# Editing a nanobody against a bacterial DUF4160 domain-containing protein

The starting design is a 120-residue nanobody that sits against the C-terminal loop of its target, a bacterial DUF4160 domain-containing protein. All structures and changes in binding described here are computed predictions, and none has been measured.

Target sequence: MPVLARFYGMVVKMYLQGKEHGMAHIHVIYGECAGVIDVKTGQMLEGDLPAKALTMVREWTAANRDALLEMWETQSFRQLLPLE

Starting design: EVQLLESGGGEVQPGGSLRLSCAASGFISDNNVMSWYRQAPGKQREWVSVIFKGGRTAYAESVKGRFTISRDNAKNTLYLQMSSLRAEDTAVYYCARLKRTRGAYTVESWGQGTLVTVKP

In silico complex, binder last:
Amino acid sequence: MPVLARFYGMVVKMYLQGKEHGMAHIHVIYGECAGVIDVKTGQMLEGDLPAKALTMVREWTAANRDALLEMWETQSFRQLLPLE
Amino acid sequence: EVQLLESGGGEVQPGGSLRLSCAASGFISDNNVMSWYRQAPGKQREWVSVIFKGGRTAYAESVKGRFTISRDNAKNTLYLQMSSLRAEDTAVYYCARLKRTRGAYTVESWGQGTLVTVKP
Repeated sequence: MPVLARFYGMVVKMYLQGKEHGMAHIHVIYGECAGVIDVKTGQMLEGDLPAKALTMVREWTAANRDALLEMWETQSFRQLLPLE
Repeated sequence: EVQLLESGGGEVQPGGSLRLSCAASGFISDNNVMSWYRQAPGKQREWVSVIFKGGRTAYAESVKGRFTISRDNAKNTLYLQMSSLRAEDTAVYYCARLKRTRGAYTVESWGQGTLVTVKP
């Protein structure tokens, strides 16, 4: 899975051939924790992330929603600006 | 309002170096978040590097170790020092001023771009 961003110990990835739900999603790895985040809503579909990590990734996702949706639709991935 | 104008682009051989400059018409300080993006022919504009408030920097993996972002507040100028250039670095390079929106950054204003061509 291509890495789209790294910040605060989190790694954000997008699934190349995931068709489990048909909706745009990202995978977030944070230490031993992992979560799957719906790009359109920012809600966690699977997994668990500490509350603070989830808040940060939701903010990042909202700021980058259009780019994430474009990359999902085109499957042409690029790295995005991290959180500060 | 801040206007941004890039310069320093040109043709270079593989392995070569260039320094891009981005002149701002308004005041630039350590309180501004500035960034470089690039757009290769037929591709979407992609993030290259950022310098955050207080001077912390970050780089896309494709350029890390080869590019260095910096700024000179006295000259109102942002720089991108590029070295070990490769053909895949061929693109129009844009500087950008960022604004904070909901805890993250988005582009507030773009420069006009400067072309970098690395010969194959």

Residues are numbered sequentially along each chain, without an antibody numbering scheme. The binder's framework supplies much of the interface: Trp47 lies along target Gln79 to Pro82, Gln44 hydrogen-bonds to target Glu70, Arg45 and Glu46 meet target Arg78, and Glu61 makes a backbone hydrogen bond to target Gln79. From the binder's CDR2 and CDR3 loops, Val50 and Leu98 rest against target Leu81, while Phe52 and Tyr105 meet target Glu84.

## 1. Val50Phe

Binder Val50, which rests against target Leu81, becomes phenylalanine. The mutant ranks far worse than the starting design. It cannot be placed reliably on the target, possibly because the ring needs more room than is available beside Leu81.

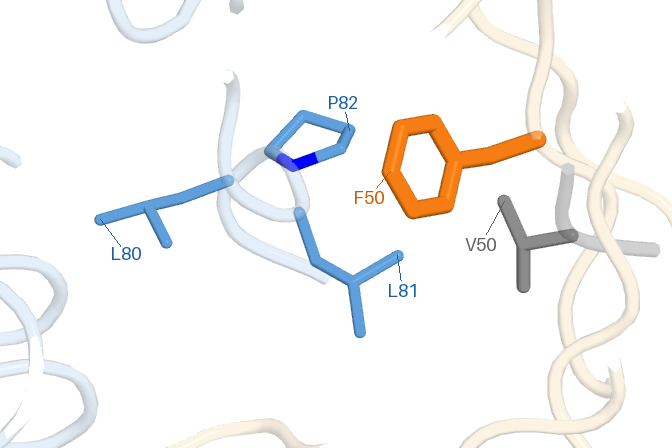
Val50Phe beside target Leu80, Leu81 and Pro82, with the old side chain gray, the new one orange and target residues blue. Only one of the repeated predictions is pictured each time, with dashes for its possible hydrogen bonds; a bond that most other predictions lack is treated as absent in the text.

## 2. Phe52Trp

In CDR2, binder Phe52 lies against target Glu84 and is replaced by tryptophan. This edit is predicted to stabilize the complex, and the mutant becomes the working design. Trp52 spans target Leu81, Pro82, Leu83 and Glu84, so the gain probably comes from its larger ring system covering more of the loop.

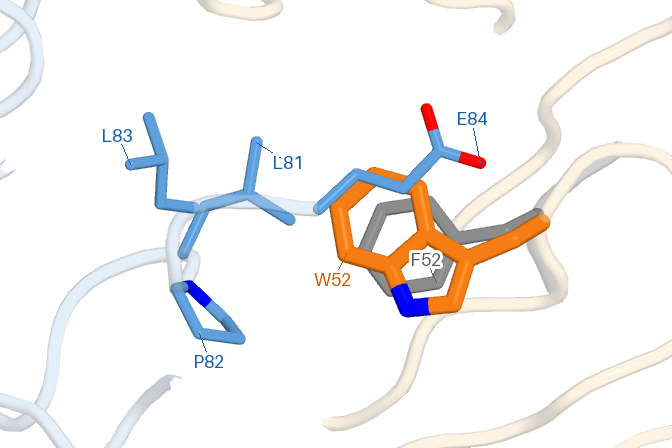
Phe52Trp with target Leu81, Pro82, Leu83 and Glu84.

## 3. Arg56Gly/Arg102Leu

In the working design, binder Arg56 (CDR2) forms a salt bridge with target Glu84, and Arg102 (CDR3) grazes target Glu59. With glycine and leucine in their places, the mutant ranks lower and is dropped. Gly56 has no lasting contact, while Leu102 still grazes Glu59. The lost salt bridge is a plausible cause, although either edit could contribute.

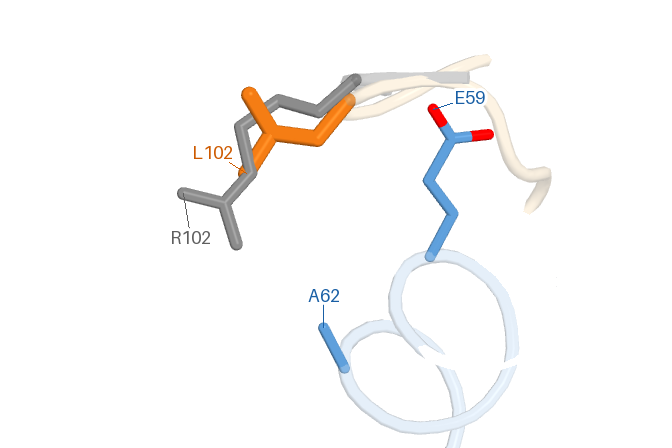
Arg102Leu with target Glu59 and Ala62.

## 4. Tyr105Glu

Binder Tyr105, in CDR3, leans on target Glu84 and hydrogen-bonds to it. Glutamate here is predicted to impair binding severely, so tyrosine stays. No dependable pose emerges, and repulsion between the new carboxylate and Glu84 is a likely reason.

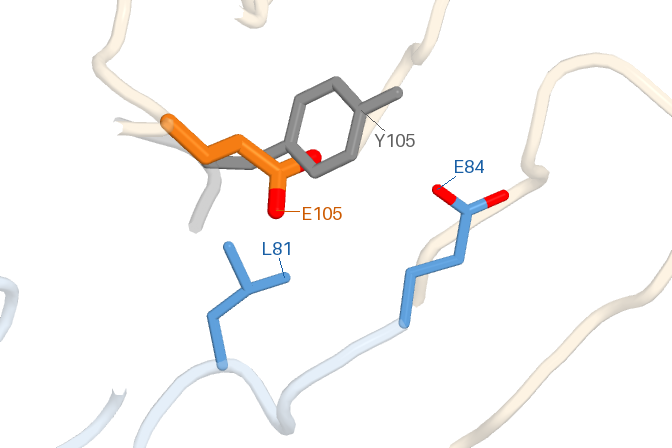
Tyr105Glu laid onto the earlier design's pose, with target Leu81 and Glu84.

## 5. Trp52Leu

Leucine replaces binder Trp52, which covers target Leu81 through Glu84. The mutant ranks far lower than the working design, and its placement is uncertain. Hydrophobic character alone seems insufficient here, since a branched side chain lacks the broad, flat face of the indole.

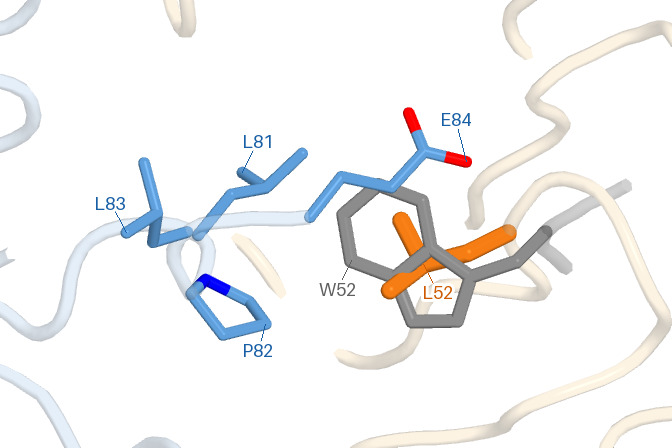
Trp52Leu beside target Leu81 through Glu84.

## 6. Tyr105Ser

Serine replaces binder Tyr105, removing the ring that contacts target Glu84. The ranking is essentially unchanged, and the edit is not carried forward.

Ser105 only brushes target Leu81, and binder Trp52 loses contact with target Leu81 and Leu83. However, Glu84 gains a salt bridge with binder Arg100 and a backbone-to-backbone hydrogen bond with binder Gly103. These gains may offset the losses, making the tyrosine dispensable.

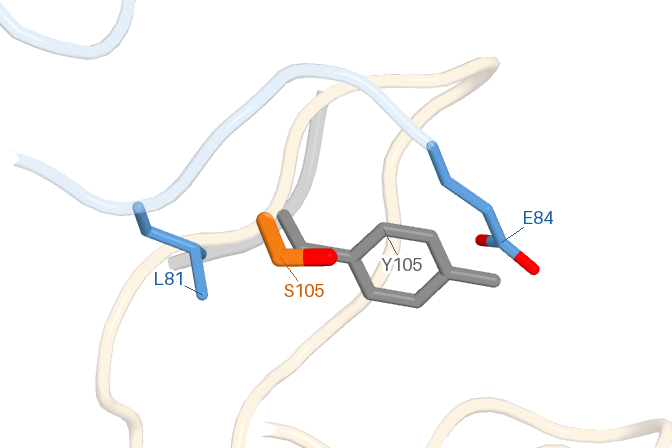
Tyr105Ser with target Leu81 and Glu84.

## 7. Val50Thr/Arg56Pro

Binder Val50, against target Leu81, becomes threonine, and Arg56, paired with target Glu84, becomes proline. Together they are predicted to destabilize the complex greatly, and neither is kept. No reliable structure results. Threonine may put a hydroxyl in a nonpolar contact, while proline removes a charge and may distort CDR2, but their effects cannot be separated.

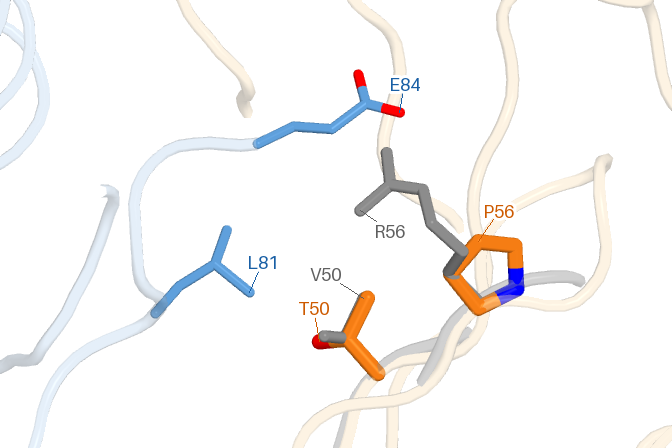
Val50Thr/Arg56Pro laid onto the earlier design's pose, with target Leu81 and Glu84.

## 8. Lys53Pro/Tyr105Arg

Both edits concern binder neighbors of target Glu84: Lys53 in CDR2 touches it lightly, and Tyr105 hydrogen-bonds to it. The mutant ranks worse than the working design.

Pro53 keeps a faint contact with Glu84, but Arg105 lies against target Asn64 instead. Binder Arg100 and Arg102 gain salt bridges with target Glu84 and Glu59, respectively. In the framework, Gln44 trades its packing against target Glu70 for a hydrogen bond to target Arg78, which loses its contacts with binder Arg45 and Glu46. The losses may outweigh the new salt bridges, though neither edit can be singled out.

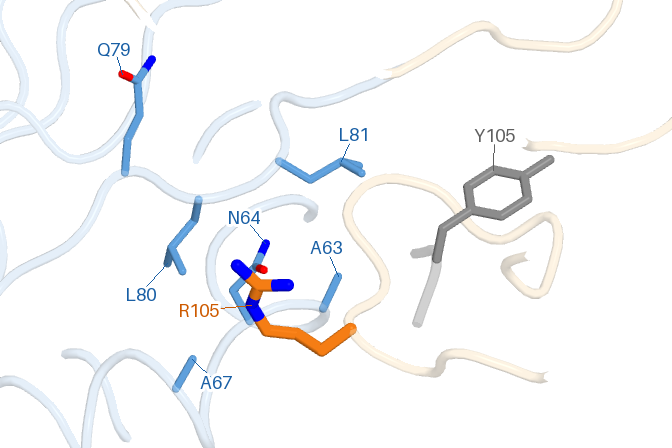
Tyr105Arg with the old binder laid onto the new pose, near target Ala63, Asn64, Gln79 and Leu81.

## 9. Arg102Tyr

Binder Arg102, in marginal contact with target Glu59, becomes tyrosine. The edit is predicted to impair binding and is discarded. Tyr102 makes the same marginal contact, so the contacts do not explain the result. Longer-range attraction between arginine and the acidic Glu59 may matter.

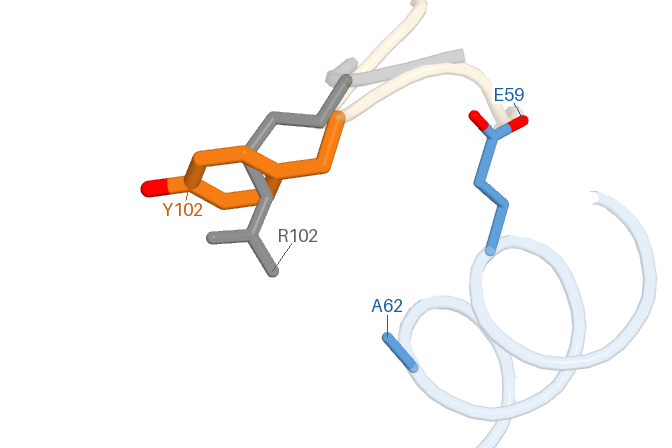
Arg102Tyr with target Glu59 and Ala62.

## 10. Trp52Pro

Proline takes the place of binder Trp52 alongside target Leu81 to Glu84. This mutant ranks far worse than the working design and has no well-defined pose. Proline probably both removes the aromatic surface and disturbs the local backbone.

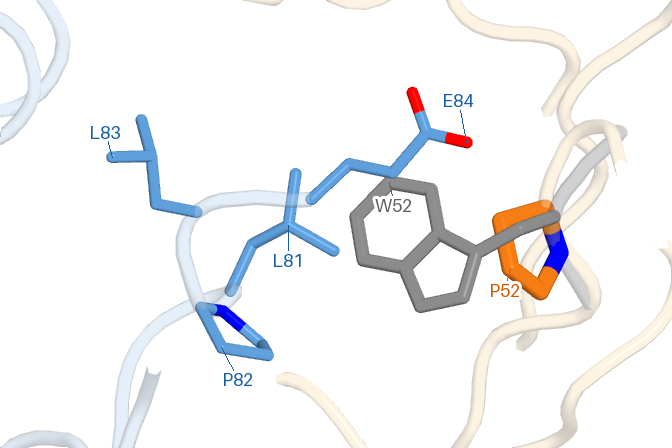
Trp52Pro laid onto the earlier design's pose, with target Leu81 through Glu84.

## 11. Arg56Tyr/Tyr105Phe

Binder Arg56 and Tyr105 engage target Glu84 through a salt bridge and a hydrogen bond. Changing them to tyrosine and phenylalanine is predicted to destabilize the complex severely, and the working design stands. The new contacts cannot be assigned. Removing both the charge and the original hydroxyl may leave Glu84 poorly partnered.

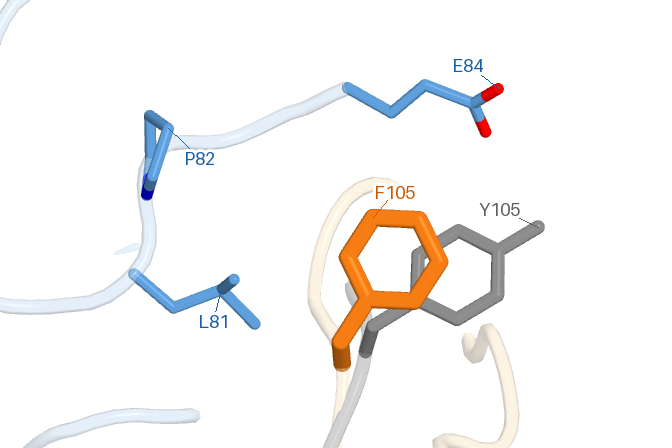
Tyr105Phe laid onto the earlier design's pose, with target Leu81, Pro82 and Glu84.

## 12. Arg56Ser/Ala58Val

In CDR2, serine replaces binder Arg56, the partner of target Glu84, and valine replaces Ala58, which just reaches target Pro82. The pair ranks far lower and is dropped. With no trustworthy pose, both the missing charge and crowding near Pro82 remain possible causes.

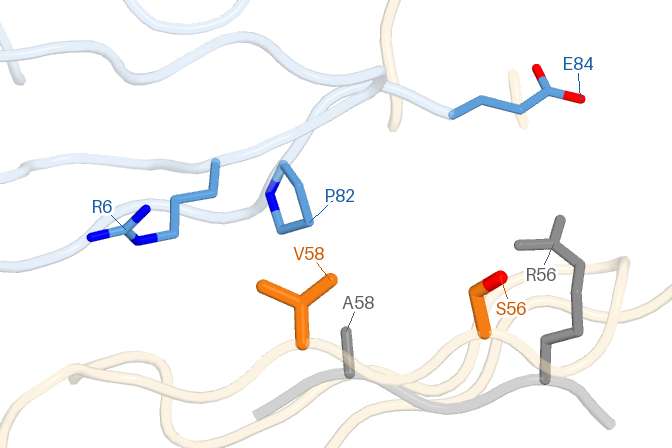
Arg56Ser/Ala58Val with target Arg6, Pro82 and Glu84.

## 13. Trp52Gly

Binder Trp52, lying across target Leu81 to Glu84, becomes glycine. The change is predicted to impair binding greatly and is not kept. The binder finds no convincing position, presumably because no side chain remains to cover this stretch.

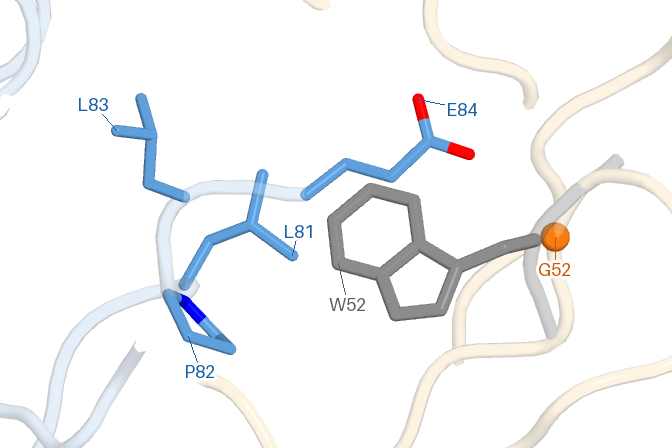
Trp52Gly laid onto the earlier design's pose, with target Leu81 through Glu84.

## 14. Trp52His

Histidine puts another nitrogen-containing ring where binder Trp52 meets target Leu81 to Glu84. Against the working design it ranks far worse, with an unresolved pose. Its ring may be too small and polar for this largely nonpolar segment.

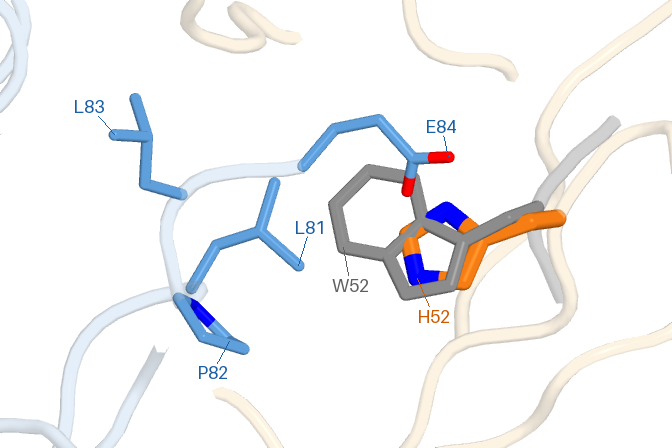
Trp52His beside target Leu81 through Glu84.

## 15. Trp52Tyr

Tyrosine keeps a large aromatic group at binder position 52, where tryptophan contacts target Leu81 to Glu84. It is predicted to destabilize the complex greatly, so Trp52 stays. No reliable contacts are available to explain this. Because phenylalanine gave a defined interface in the starting design, the added hydroxyl may be poorly accommodated.

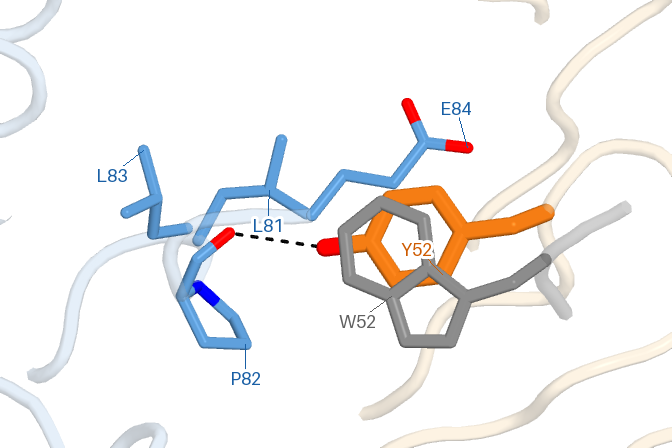
Trp52Tyr beside target Leu81 through Glu84.

## 16. Trp52Lys

Lysine brings a positive charge to the site of binder Trp52, whose contacts include target Glu84. The mutant ranks far lower than the working design and cannot be positioned with confidence. Any attraction to Glu84 apparently fails to replace the packing of a rigid ring.

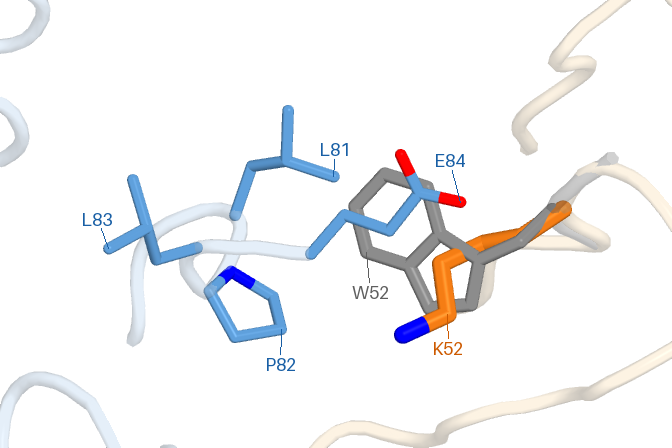
Trp52Lys laid onto the earlier design's pose, with target Leu81 through Glu84.

## 17. Leu98His/Val107Ile

In CDR3, binder Leu98 rests against target Leu81, while Val107 has no persistent target contact. With histidine and isoleucine at these positions, the mutant ranks higher and becomes the working design.

His98 stays against Leu81, Ile107 brushes target Arg78, and the pose shifts. Binder Arg45 and Glu46 move from Arg78 to target Gln79, with Arg45 bonding backbone to backbone. Binder Trp47 adds a backbone hydrogen bond to Gln79, while Gln44 loses its packing against target Glu70. The new backbone pairing may explain the gain, which cannot be credited to either edit alone.

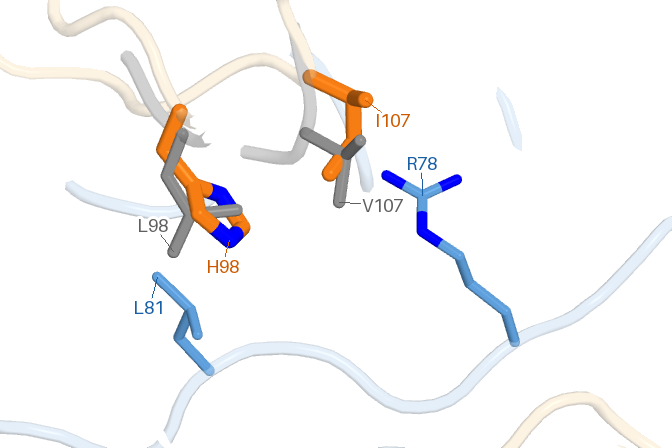
Leu98His/Val107Ile with the old binder laid onto the new pose, near target Arg78 and Leu81.

## 18. Ala104Asp

Binder Ala104, in CDR3, skims target Ala62, Ala63, Arg65 and Asp66 in a helical region. Aspartate here is predicted to improve binding and is carried forward.

Asp104 itself only grazes Ala63. Binder Tyr105, however, now settles against target Ala63 and Asn64, and Trp47 against target Leu81. Binder Trp52 loses contact with target Pro82, as does Thr106 with target Asp66. The benefit therefore seems indirect, perhaps arising from a reseating of CDR3 against the helix.

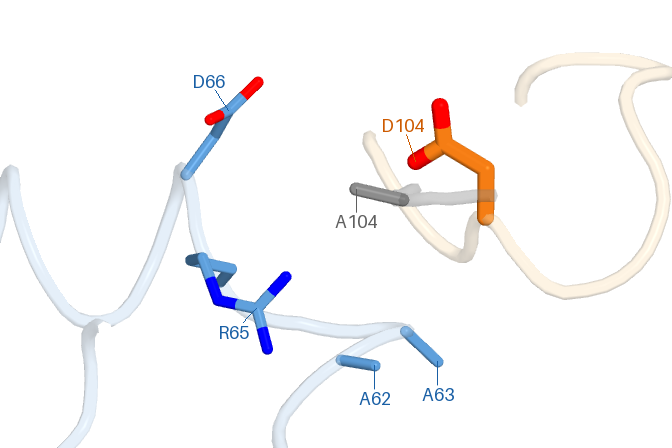
Ala104Asp with target Ala62, Ala63, Arg65 and Asp66.

## The final design

The best design overall carries Phe52Trp/Leu98His/Ala104Asp/Val107Ile. It ranks far better than the start, and its interface is predicted with confidence.

Final design: EVQLLESGGGEVQPGGSLRLSCAASGFISDNNVMSWYRQAPGKQREWVSVIWKGGRTAYAESVKGRFTISRDNAKNTLYLQMSSLRAEDTAVYYCARHKRTRGDYTIESWGQGTLVTVKP

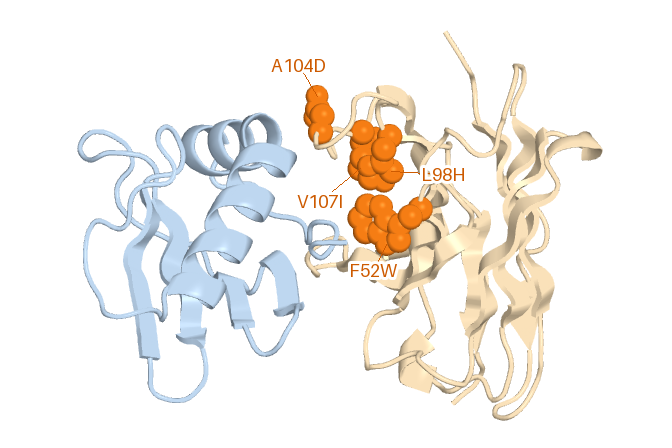
The whole final complex, with the target pale blue, the binder pale orange and side chains that differ from the start as orange spheres.

## What this target wants from a binder

The predictions favor a binder that surrounds target Leu81, here with Trp47, Val50, Trp52, His98 and Tyr105. Alongside, framework residues 45 to 47 hold target Gln79, largely through backbone hydrogen bonds, and binder Trp110 lies against target Arg78.

The clearest preference is for tryptophan at binder position 52, where phenylalanine ranks lower and every other replacement tried ranks far lower. Position 50 appears to suit a compact nonpolar side chain. Tyr105 links the target helix to the backbone of target Glu84, although serine is tolerated there in an earlier design. Aspartate is favored at 104, and His98 with Ile107 as a pair. Arginine is preferred to tyrosine at 102, and it seems worth keeping at 56, though that position is only ever changed alongside another.

The predictions argue against a bulky ring at position 50, a smaller side chain at 52, an acid at 105, and combined edits that strip polar partners from target Glu84.